# Mutational analysis of an antibody Fv designed against a TusA family sulfurtransferase

Target, a TusA family sulfurtransferase from Pseudomonadota (possibly a single domain): MEQHDPPGQVLDCSGSVCPEPVLQTRRAVAGMSPGDILEVWATDPLAELDLAVYCEHAGHELLLAETVDGTVHVRIRVSPGRQPGAG

Starting Fv: VH: EVQLVESGGGLVKPGGSLRLSCAASGFTISDYYMNWVRQAPGKGLEWVGRIRRKLDGAPTDYAAPVKGRFTISRDDSKNTLYLQMNSLKSEDTAVYYCTTSPFFLLGEDSKNYWGQGTLVTVSS VL: QSVLTQPPSVSGAPGQRVTISCTGSSSNIGDIGDVYWYQQLPGTAPKLIIYGDDERASGVPDRFSASKSGPSASLAITGLQAEDEADYYCQSYDSKNGGVQVFGTGTKVTVL

Co-folded model of the target and the binder:
Amino acid sequence: MEQHDPPGQVLDCSGSVCPEPVLQTRRAVAGMSPGDILEVWATDPLAELDLAVYCEHAGHELLLAETVDGTVHVRIRVSPGRQPGAG
Amino acid sequence: EVQLVESGGGLVKPGGSLRLSCAASGFTISDYYMNWVRQAPGKGLEWVGRIRRKLDGAPTDYAAPVKGRFTISRDDSKNTLYLQMNSLKSEDTAVYYCTTSPFFLLGEDSKNYWGQGTLVTVSS
Amino acid sequence: QSVLTQPPSVSGAPGQRVTISCTGSSSNIGDIGDVYWYQQLPGTAPKLIIYGDDERASGVPDRFSASKSGPSASLAITGLQAEDEADYYCQSYDSKNGGVQVFGTGTKVTVL
């Protein structure tokens, strides 16, 4: 039996416009630990793009991104983030 | 060394047009959301607009005072950002900076890069 | 267009502490959006010094600190030095105007 990646927290950004969903996600992630799962709901069609870019830059893992009935569902696994000056 | 270098500023009459360029070196703009920010002489900073990645279709957003008159574009193959300014007004007089979007900065070395600006003067 | 209100100027002697207030509204600083701070030395482009409300950008000395409470944010400079003389801008995003960046009016810091 496979364990699903259930969210530890759901963040509802429905009705918000970009970049607000990313900013709310950043704040939520700041209160979370590496390995935690955040699910973000958004209705702005650009939110999925912004969240994907945010995960690339922040080093978080994008687990799921799908749109159902005009609502974007993004699931993120929190990572420690990129180290400053590591080069 | 990372650099953003704006060019194309100058004197133009009201109703005229100018095209600004911002050439990047030391990093690849293709991974970045790019912005224009302006600063009227002796005044504060004012955001002009943003363009997202080409990979994502390069969606743009504009501040209300410039919407419909200014157009941001990017040519990632030349590592260059553009601002087309039409129907210029005296209140568009400012130093125009190109810069990267700051809202993706998350514990990394600062990747908020700024050019040195180019002056646009709109005057009769 | 919305603007964040800062005092026009603050001053201090070398070694002293100065603070710069940044007052917005419930639709920008008072919402969920992050607050950023920029330093602009005379004749130069702005430089990001604080992001995410209170995080210092790389290379920024720890005598710079920031905080946010409700619709207001504050930048503090302790151990004031001559090279801190510059204009300082806060910045947030407006939750009611689709991604508009909103800058503060700017504060000139003078070292006496």

The site comprised a target loop (Val17 to Pro19), helical residues from Glu20 to Arg27 and from Leu46 to His57, and Arg82. The Fv heavy chain (HC) mainly faced the later helical stretch, and the light chain (LC) the earlier one. Numbering is sequential along each chain.

All structures and outcomes were computed, and none was confirmed by experiment. Each variant was compared with the template, the best design up to that point.

## 1. HC Y33L and LC G33D/G98W

HC Y33L with LC G33D/G98W made predicted binding much weaker. In the template, HC Tyr33 hydrogen-bonded to target Asp50 and lay against Asp50 and Val53, while LC Gly33 grazed target Leu23 and LC Gly98 grazed Val17 and Cys18. The variant could not be placed reliably. Leucine lacks the hydroxyl for that bond, and either glycine replacement may have caused crowding.

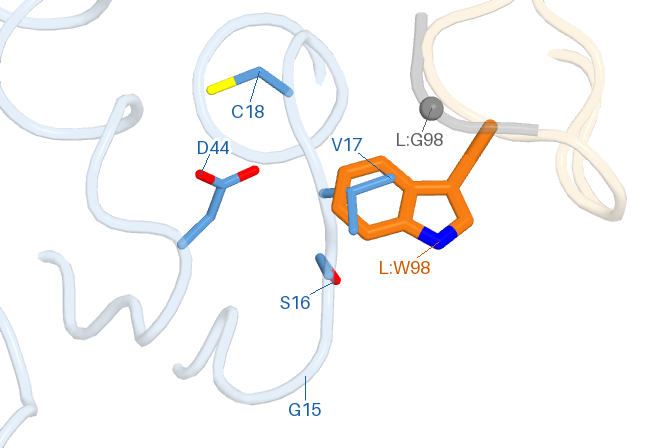
LC G98W near target Val17 and Cys18, overlaid on the template pose, with the old side chain gray, the new one orange and target residues blue. In every panel, a dashed line is a polar contact in that particular model; a bond that most other predictions lack is treated as absent in the text.

## 2. HC D31Y/F104I/D109Y

HC D31Y/F104I/D109Y underperformed in silico. The HC Asp31 backbone had bonded to target His57, HC Phe104 had covered target Val53, Tyr54 and His57, and HC Asp109 had rested on target Pro84. Branched isoleucine may have fitted the helix face poorly, but the pose was uncertain and the mutations could not be separated.

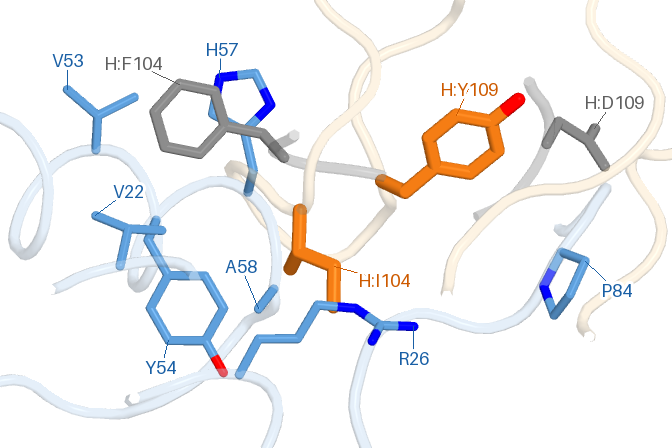
HC F104I/D109Y overlaid on the template pose, with target Val53, Tyr54, His57 and Pro84.

## 3. HC R53T

Predicted binding was far weaker with HC R53T alone. HC Arg53, in CDR-H2, had lain across target Val53 and formed a salt bridge with Glu56. No dependable pose emerged for threonine, which is short and neutral and probably supplied neither the reach nor the charge.

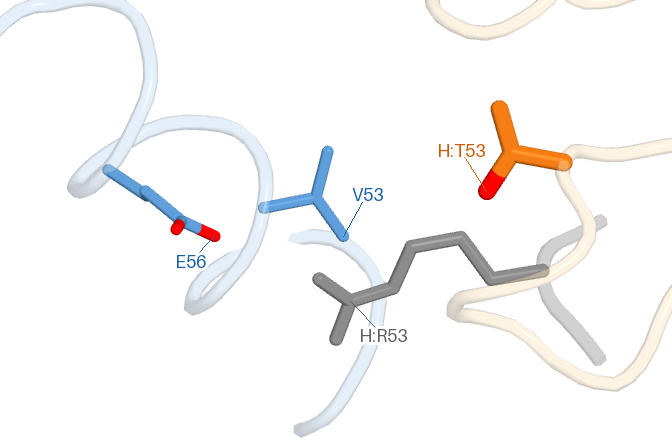
HC R53T beside target Val53 and Glu56.

## 4. HC F104V and LC I32Q/D34W

Combining HC F104V with LC I32Q/D34W gave much weaker predicted binding. LC Ile32 had contacted target Gln24, and LC Asp34 had touched target Leu23 while pairing with Arg26. Tryptophan removed that charge, and valine offered less surface than HC Phe104 to target Val53 and Tyr54. Either could explain the failure to settle on a pose.

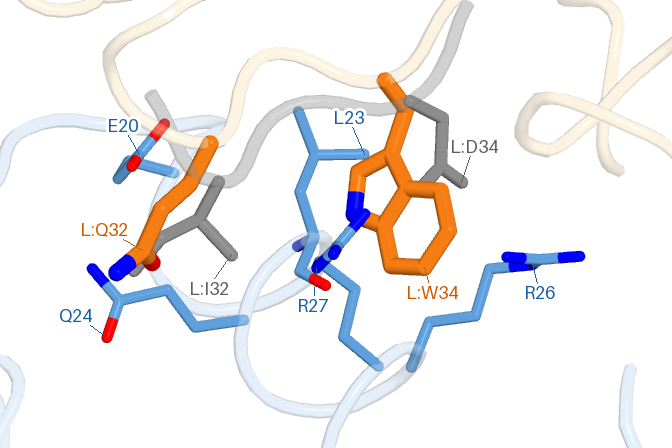
LC I32Q/D34W overlaid on the template pose, near target Leu23, Gln24 and Arg26.

## 5. HC D31S/F104M and LC G33N

HC D31S/F104M with LC G33N outperformed the starting design in silico and became the template. HC Ser31 kept the backbone bond to target His57. HC Met104 retained target Val53 and Tyr54, gave up His57 and reached Val22 and Asp50, suggesting that its flexible chain fitted between the helices. LC Asn33 lightly brushed target Pro19, Glu20, Leu23 and Arg27.

Elsewhere, LC Asp31 gained a backbone hydrogen bond to target Arg27, and LC Ser95 met and hydrogen-bonded to target Glu20, while LC Glu55 lost its salt bridge to target Arg26. The gain could not be assigned to one mutation.

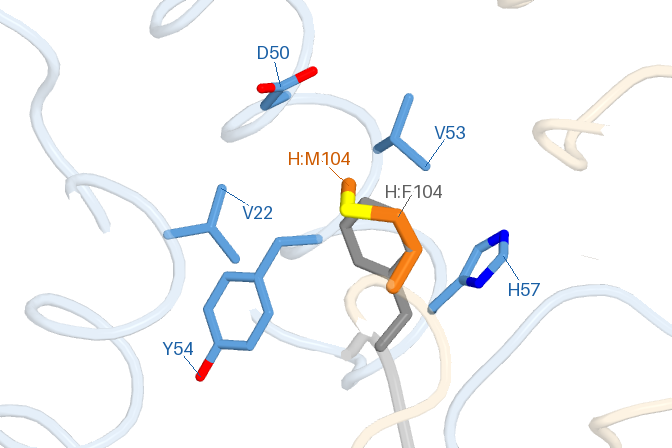
HC F104M among target Val22, Asp50, Val53, Tyr54 and His57.

## 6. HC L106P

HC L106P underperformed the new template by a wide margin in silico. HC Leu106, in CDR-H3, had leaned on target Arg26 and Tyr54, whereas the variant had no well-defined placement. Proline shortens the side chain and constrains the backbone, so it may have distorted the loop that also carries HC Phe103 and Met104.

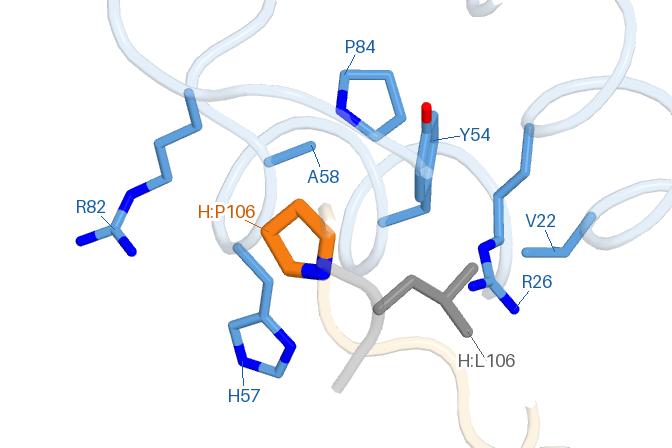
HC L106P with target Arg26, Tyr54 and neighboring residues.

## 7. HC R53P

With HC R53P, predicted binding became much weaker. The HC Arg53 contacts with target Val53 and Glu56 gave way to an unresolved pose. Since threonine had fared similarly, loss of the long cationic side chain was a simpler explanation than proline's rigidity alone.

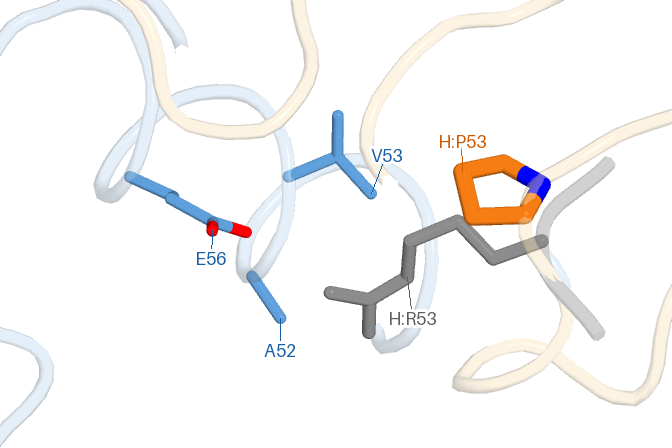
HC R53P overlaid on the template pose, beside target Ala52, Val53 and Glu56.

## 8. HC L106P and LC D31G/S95T

HC L106P together with LC D31G/S95T strongly underperformed in silico. The LC mutations altered the recently gained partners of target Arg27 and Glu20, and no trustworthy pose remained. Because the proline had been damaging by itself, the result said little about either LC mutation.

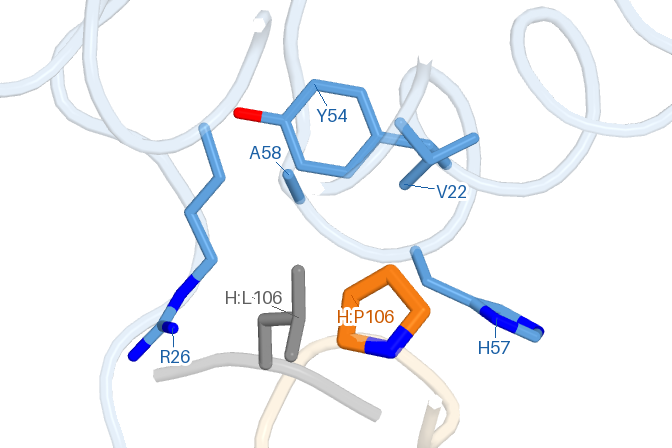
HC L106P near target Arg26, Tyr54, His57 and Ala58.

## 9. HC K111E

Predicted binding was stronger with HC K111E, which was carried forward. HC Lys111, in CDR-H3, had hydrogen-bonded to the backbone of target Ala86 near the C terminus. HC Glu111 bonded instead to target His57. A carboxylate is a good acceptor for histidine, and a partner in a helix plausibly made a firmer anchor than one in a probably mobile tail.

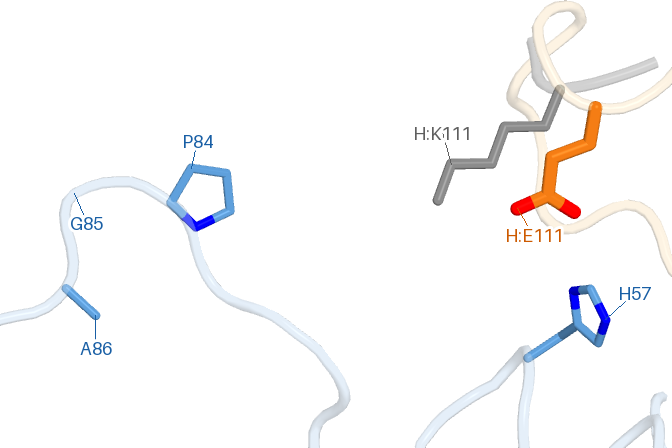
HC K111E with target His57, Pro84, Gly85 and Ala86.

## 10. HC Y32A/M104L

HC Y32A/M104L led to far weaker predicted binding. HC Tyr32 had lain against target His57, and HC Met104 against target Val22, Asp50, Val53 and Tyr54. Alanine removed an aromatic ring, whereas leucine preserved hydrophobic bulk, but with no reliable pose this variant could not show which mattered.

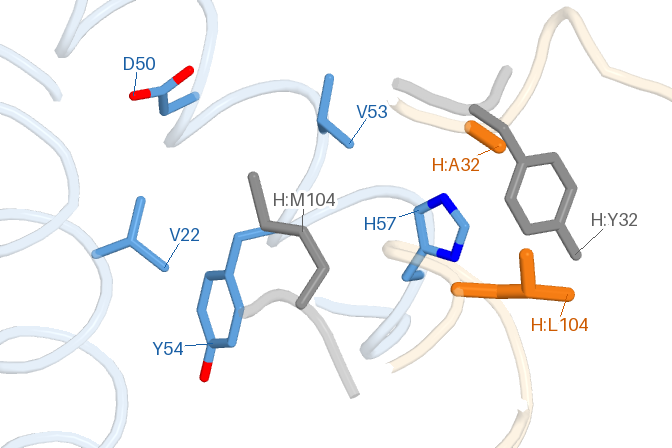
HC Y32A/M104L overlaid on the template pose, with target Val22, Val53, Tyr54 and His57.

## 11. HC Y32A

On its own, HC Y32A also greatly underperformed in silico. The complex again became uncertain, so this mutation sufficed to explain variant 10. The tyrosine ring probably supported target His57, the shape of CDR-H1 or both, in a way that a methyl group could not.

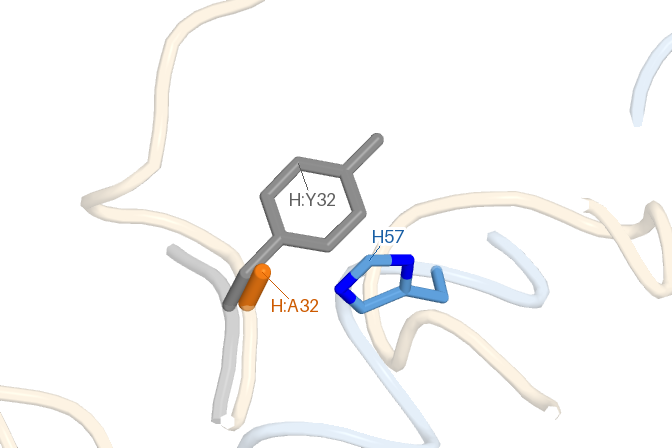
HC Y32A overlaid on the template pose, facing target His57.

## 12. LC S95N

LC S95N made predicted binding much weaker. The small LC Ser95, in CDR-L3, had hydrogen-bonded to target Glu20. Asparagine can also donate hydrogen bonds, yet no convincing pose formed, which suggested that the larger amide did not suit the space or geometry.

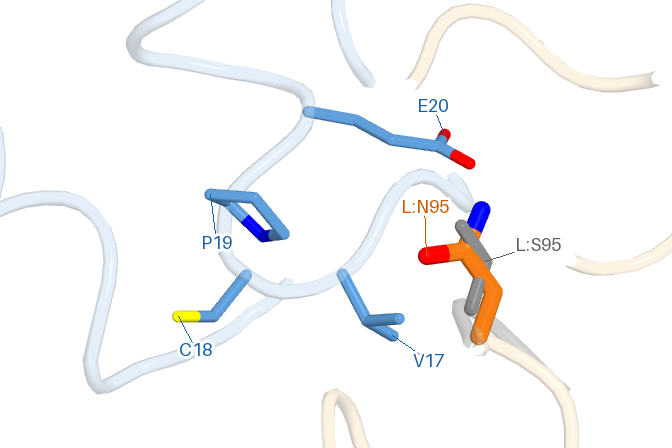
LC S95N overlaid on the template pose, near target Val17 to Glu20.

## 13. HC S31K/R50F/L106Y

HC S31K/R50F/L106Y fell far below the template in silico. HC Ser31 had held target His57 through a backbone bond, HC Arg50 had only skimmed target Cys18, and HC Leu106 by then rested on target Tyr54, His57 and Ala58. Added bulk around His57 may have interfered, although the undetermined pose left the cause open.

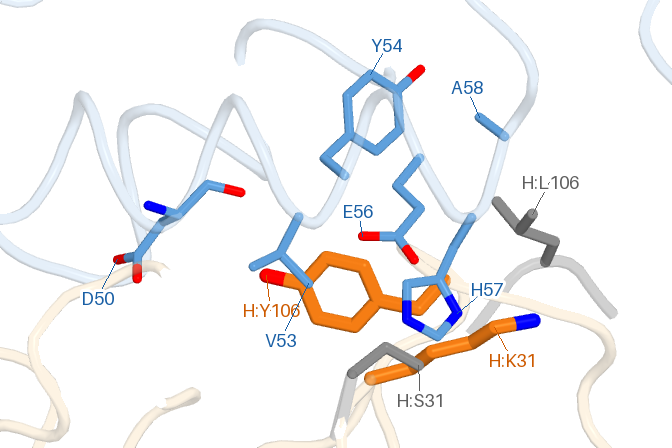
HC S31K/L106Y overlaid on the template pose, near target Tyr54, Glu56, His57 and Ala58.

## 14. HC L106F and LC I32V

Much weaker predicted binding followed HC L106F with LC I32V. LC Ile32 had contacted target Glu20 and Gln24 and made a backbone bond to Arg27. Valine trimmed this side chain, while phenylalanine, like tyrosine before it, may have been too large in place of HC Leu106. No secure pose was available to distinguish these possibilities.

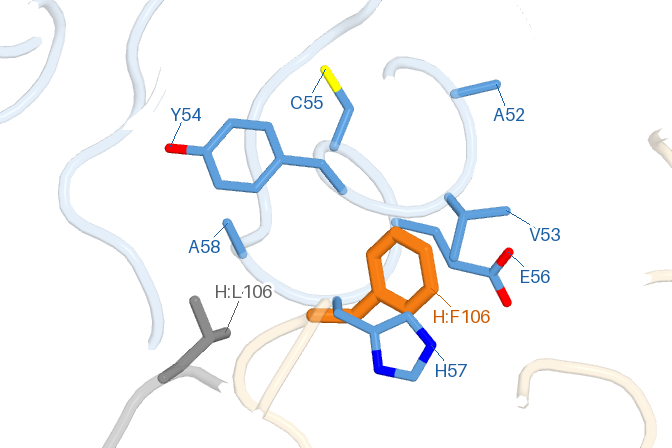
HC L106F overlaid on the template pose, against target Ala52 to Ala58.

## 15. HC I29F/M104L

HC I29F/M104L outperformed the template in silico and replaced it. Neither isoleucine nor phenylalanine at HC position 29 contacted the target consistently. HC Leu104 kept target Val53 and Tyr54 but relinquished Val22 and Asp50, and HC Ser31 gained a hydrogen bond to target Glu56. Phenylalanine might have repositioned CDR-H1 from within, though neither mutation was tested alone. The result supported HC Y32A as the liability in variant 10.

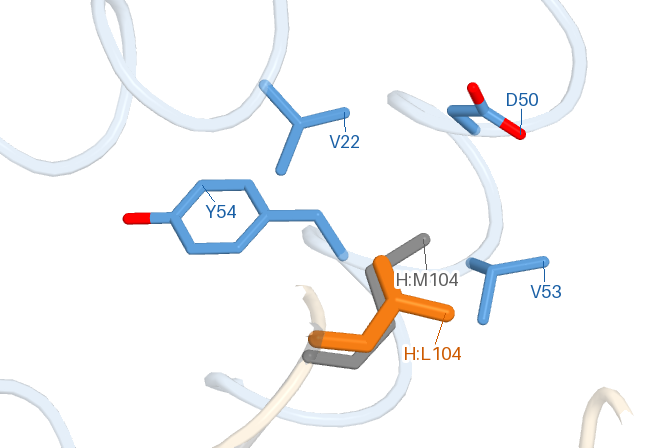
HC M104L with target Val22, Asp50, Val53 and Tyr54.

## 16. HC L104I and LC I32V/G98L

For HC L104I with LC I32V/G98L, predicted binding was far weaker. The mutations affected the contacts with target Val53 and Tyr54, with Glu20 and Gln24, and with Val17 and Cys18, respectively, and the pose became unreliable. As in variants 2 and 4, a β-branched residue at HC position 104 accompanied a loss, but always alongside other mutations.

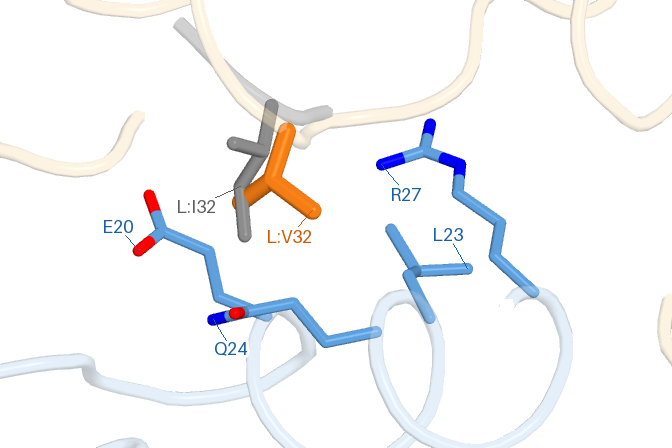
LC I32V overlaid on the template pose, near target Glu20, Leu23, Gln24 and Arg27.

## 17. HC Y32F/Y33S and LC Y36K

HC Y32F/Y33S with LC Y36K underperformed severely in silico. HC Tyr32 had contacted target His57, and LC Tyr36 had grazed target Leu23. HC Tyr33 had lain on target Asp50 and Val53, hydrogen-bonding to Asp50 and the Leu49 backbone. The pose shifted, and none of the replacements stayed in contact.

HC Ser31 lost target Glu56 and His57, and HC Arg52 lost target Leu46. New contacts from LC Asp31 to target Arg27, and from LC Ile32 and Tyr93 to target Leu23, did not compensate, suggesting that the HC anchorage mattered more.

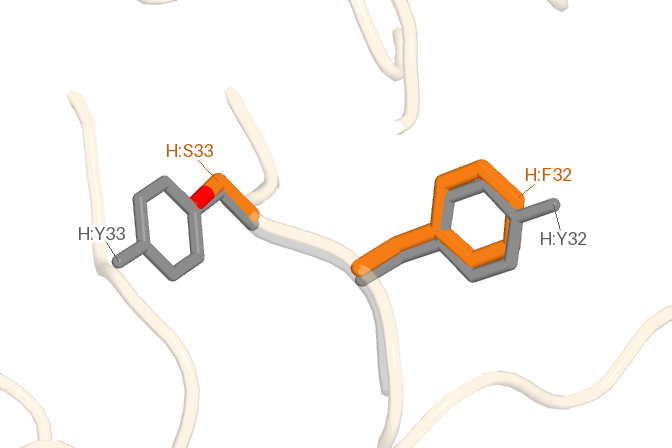
HC Y32F/Y33S with the template overlaid on the variant's pose, where no target residue is close enough to be drawn.

## 18. HC Y33H/L104F

HC Y33H/L104F gave much weaker predicted binding, with no clear pose. Histidine may have been too short to reproduce the bonds from HC Tyr33 to target Leu49 and Asp50. Phenylalanine had contacted target Val53 and Tyr54 in the starting design, but its effect in place of HC Leu104 was not isolated.

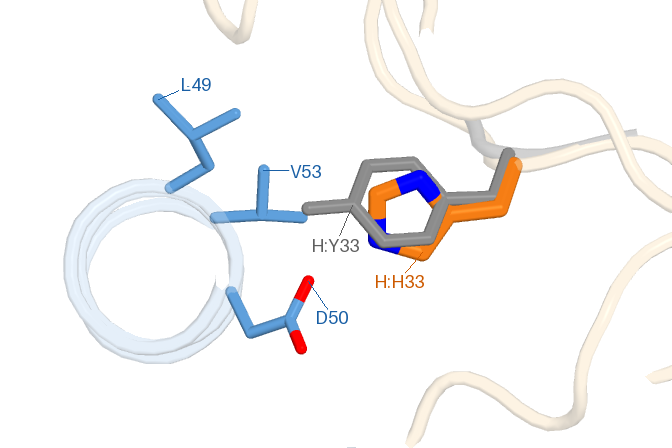
HC Y33H overlaid on the template pose, with target Leu49, Asp50 and Val53.

## Final design and requirements of the site

Variant 15 was the best overall, carrying HC I29F/D31S/F104L/K111E and LC G33N. It far outperformed the starting design in silico, although its predicted interface was only moderately confident.

Final Fv: VH: EVQLVESGGGLVKPGGSLRLSCAASGFTFSSYYMNWVRQAPGKGLEWVGRIRRKLDGAPTDYAAPVKGRFTISRDDSKNTLYLQMNSLKSEDTAVYYCTTSPFLLLGEDSENYWGQGTLVTVSS VL: QSVLTQPPSVSGAPGQRVTISCTGSSSNIGDINDVYWYQQLPGTAPKLIIYGDDERASGVPDRFSASKSGPSASLAITGLQAEDEADYYCQSYDSKNGGVQVFGTGTKVTVL

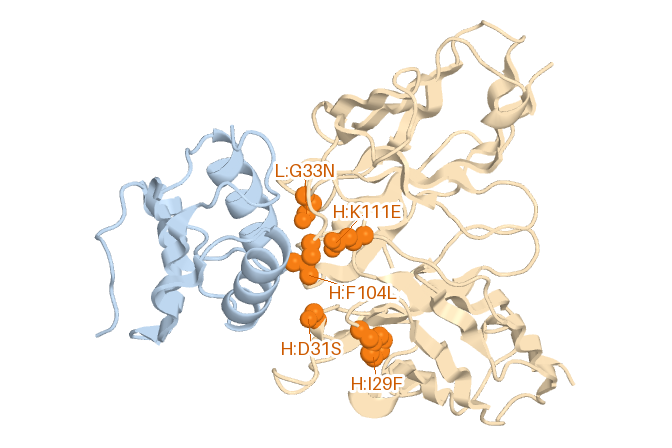
The final complex, with the target pale blue, the Fv pale orange and side chains differing from the start as orange spheres.

The predictions favored hydrophobic packing bordered by matched polar groups. HC Phe103 covered target Cys18, Pro19 and Val22, while leucine at HC position 104, or methionine earlier, covered target Val53 and Tyr54. Target Asp50 was paired with HC Tyr33 and Arg52, and target Glu56 with HC Arg53 and Ser31. Target His57 favored the ring of HC Tyr32 and the carboxylate of HC Glu111. On the other helix, acidic LC Asp34, Asp53 and Glu55 met target Arg26 and Arg27, LC Ile32 lay against target Glu20 and Gln24, and the small hydroxyl side chain of LC Ser95 bonded to target Glu20.

Single mutations argued most clearly against removing HC Arg53 or the HC Tyr32 ring, placing proline at HC position 106, or exchanging LC Ser95 for asparagine. Combined mutations argued more tentatively against replacing HC Tyr33, shortening LC Ile32, enlarging LC Gly98, and using β-branched residues at HC position 104 or aromatic ones at HC position 106.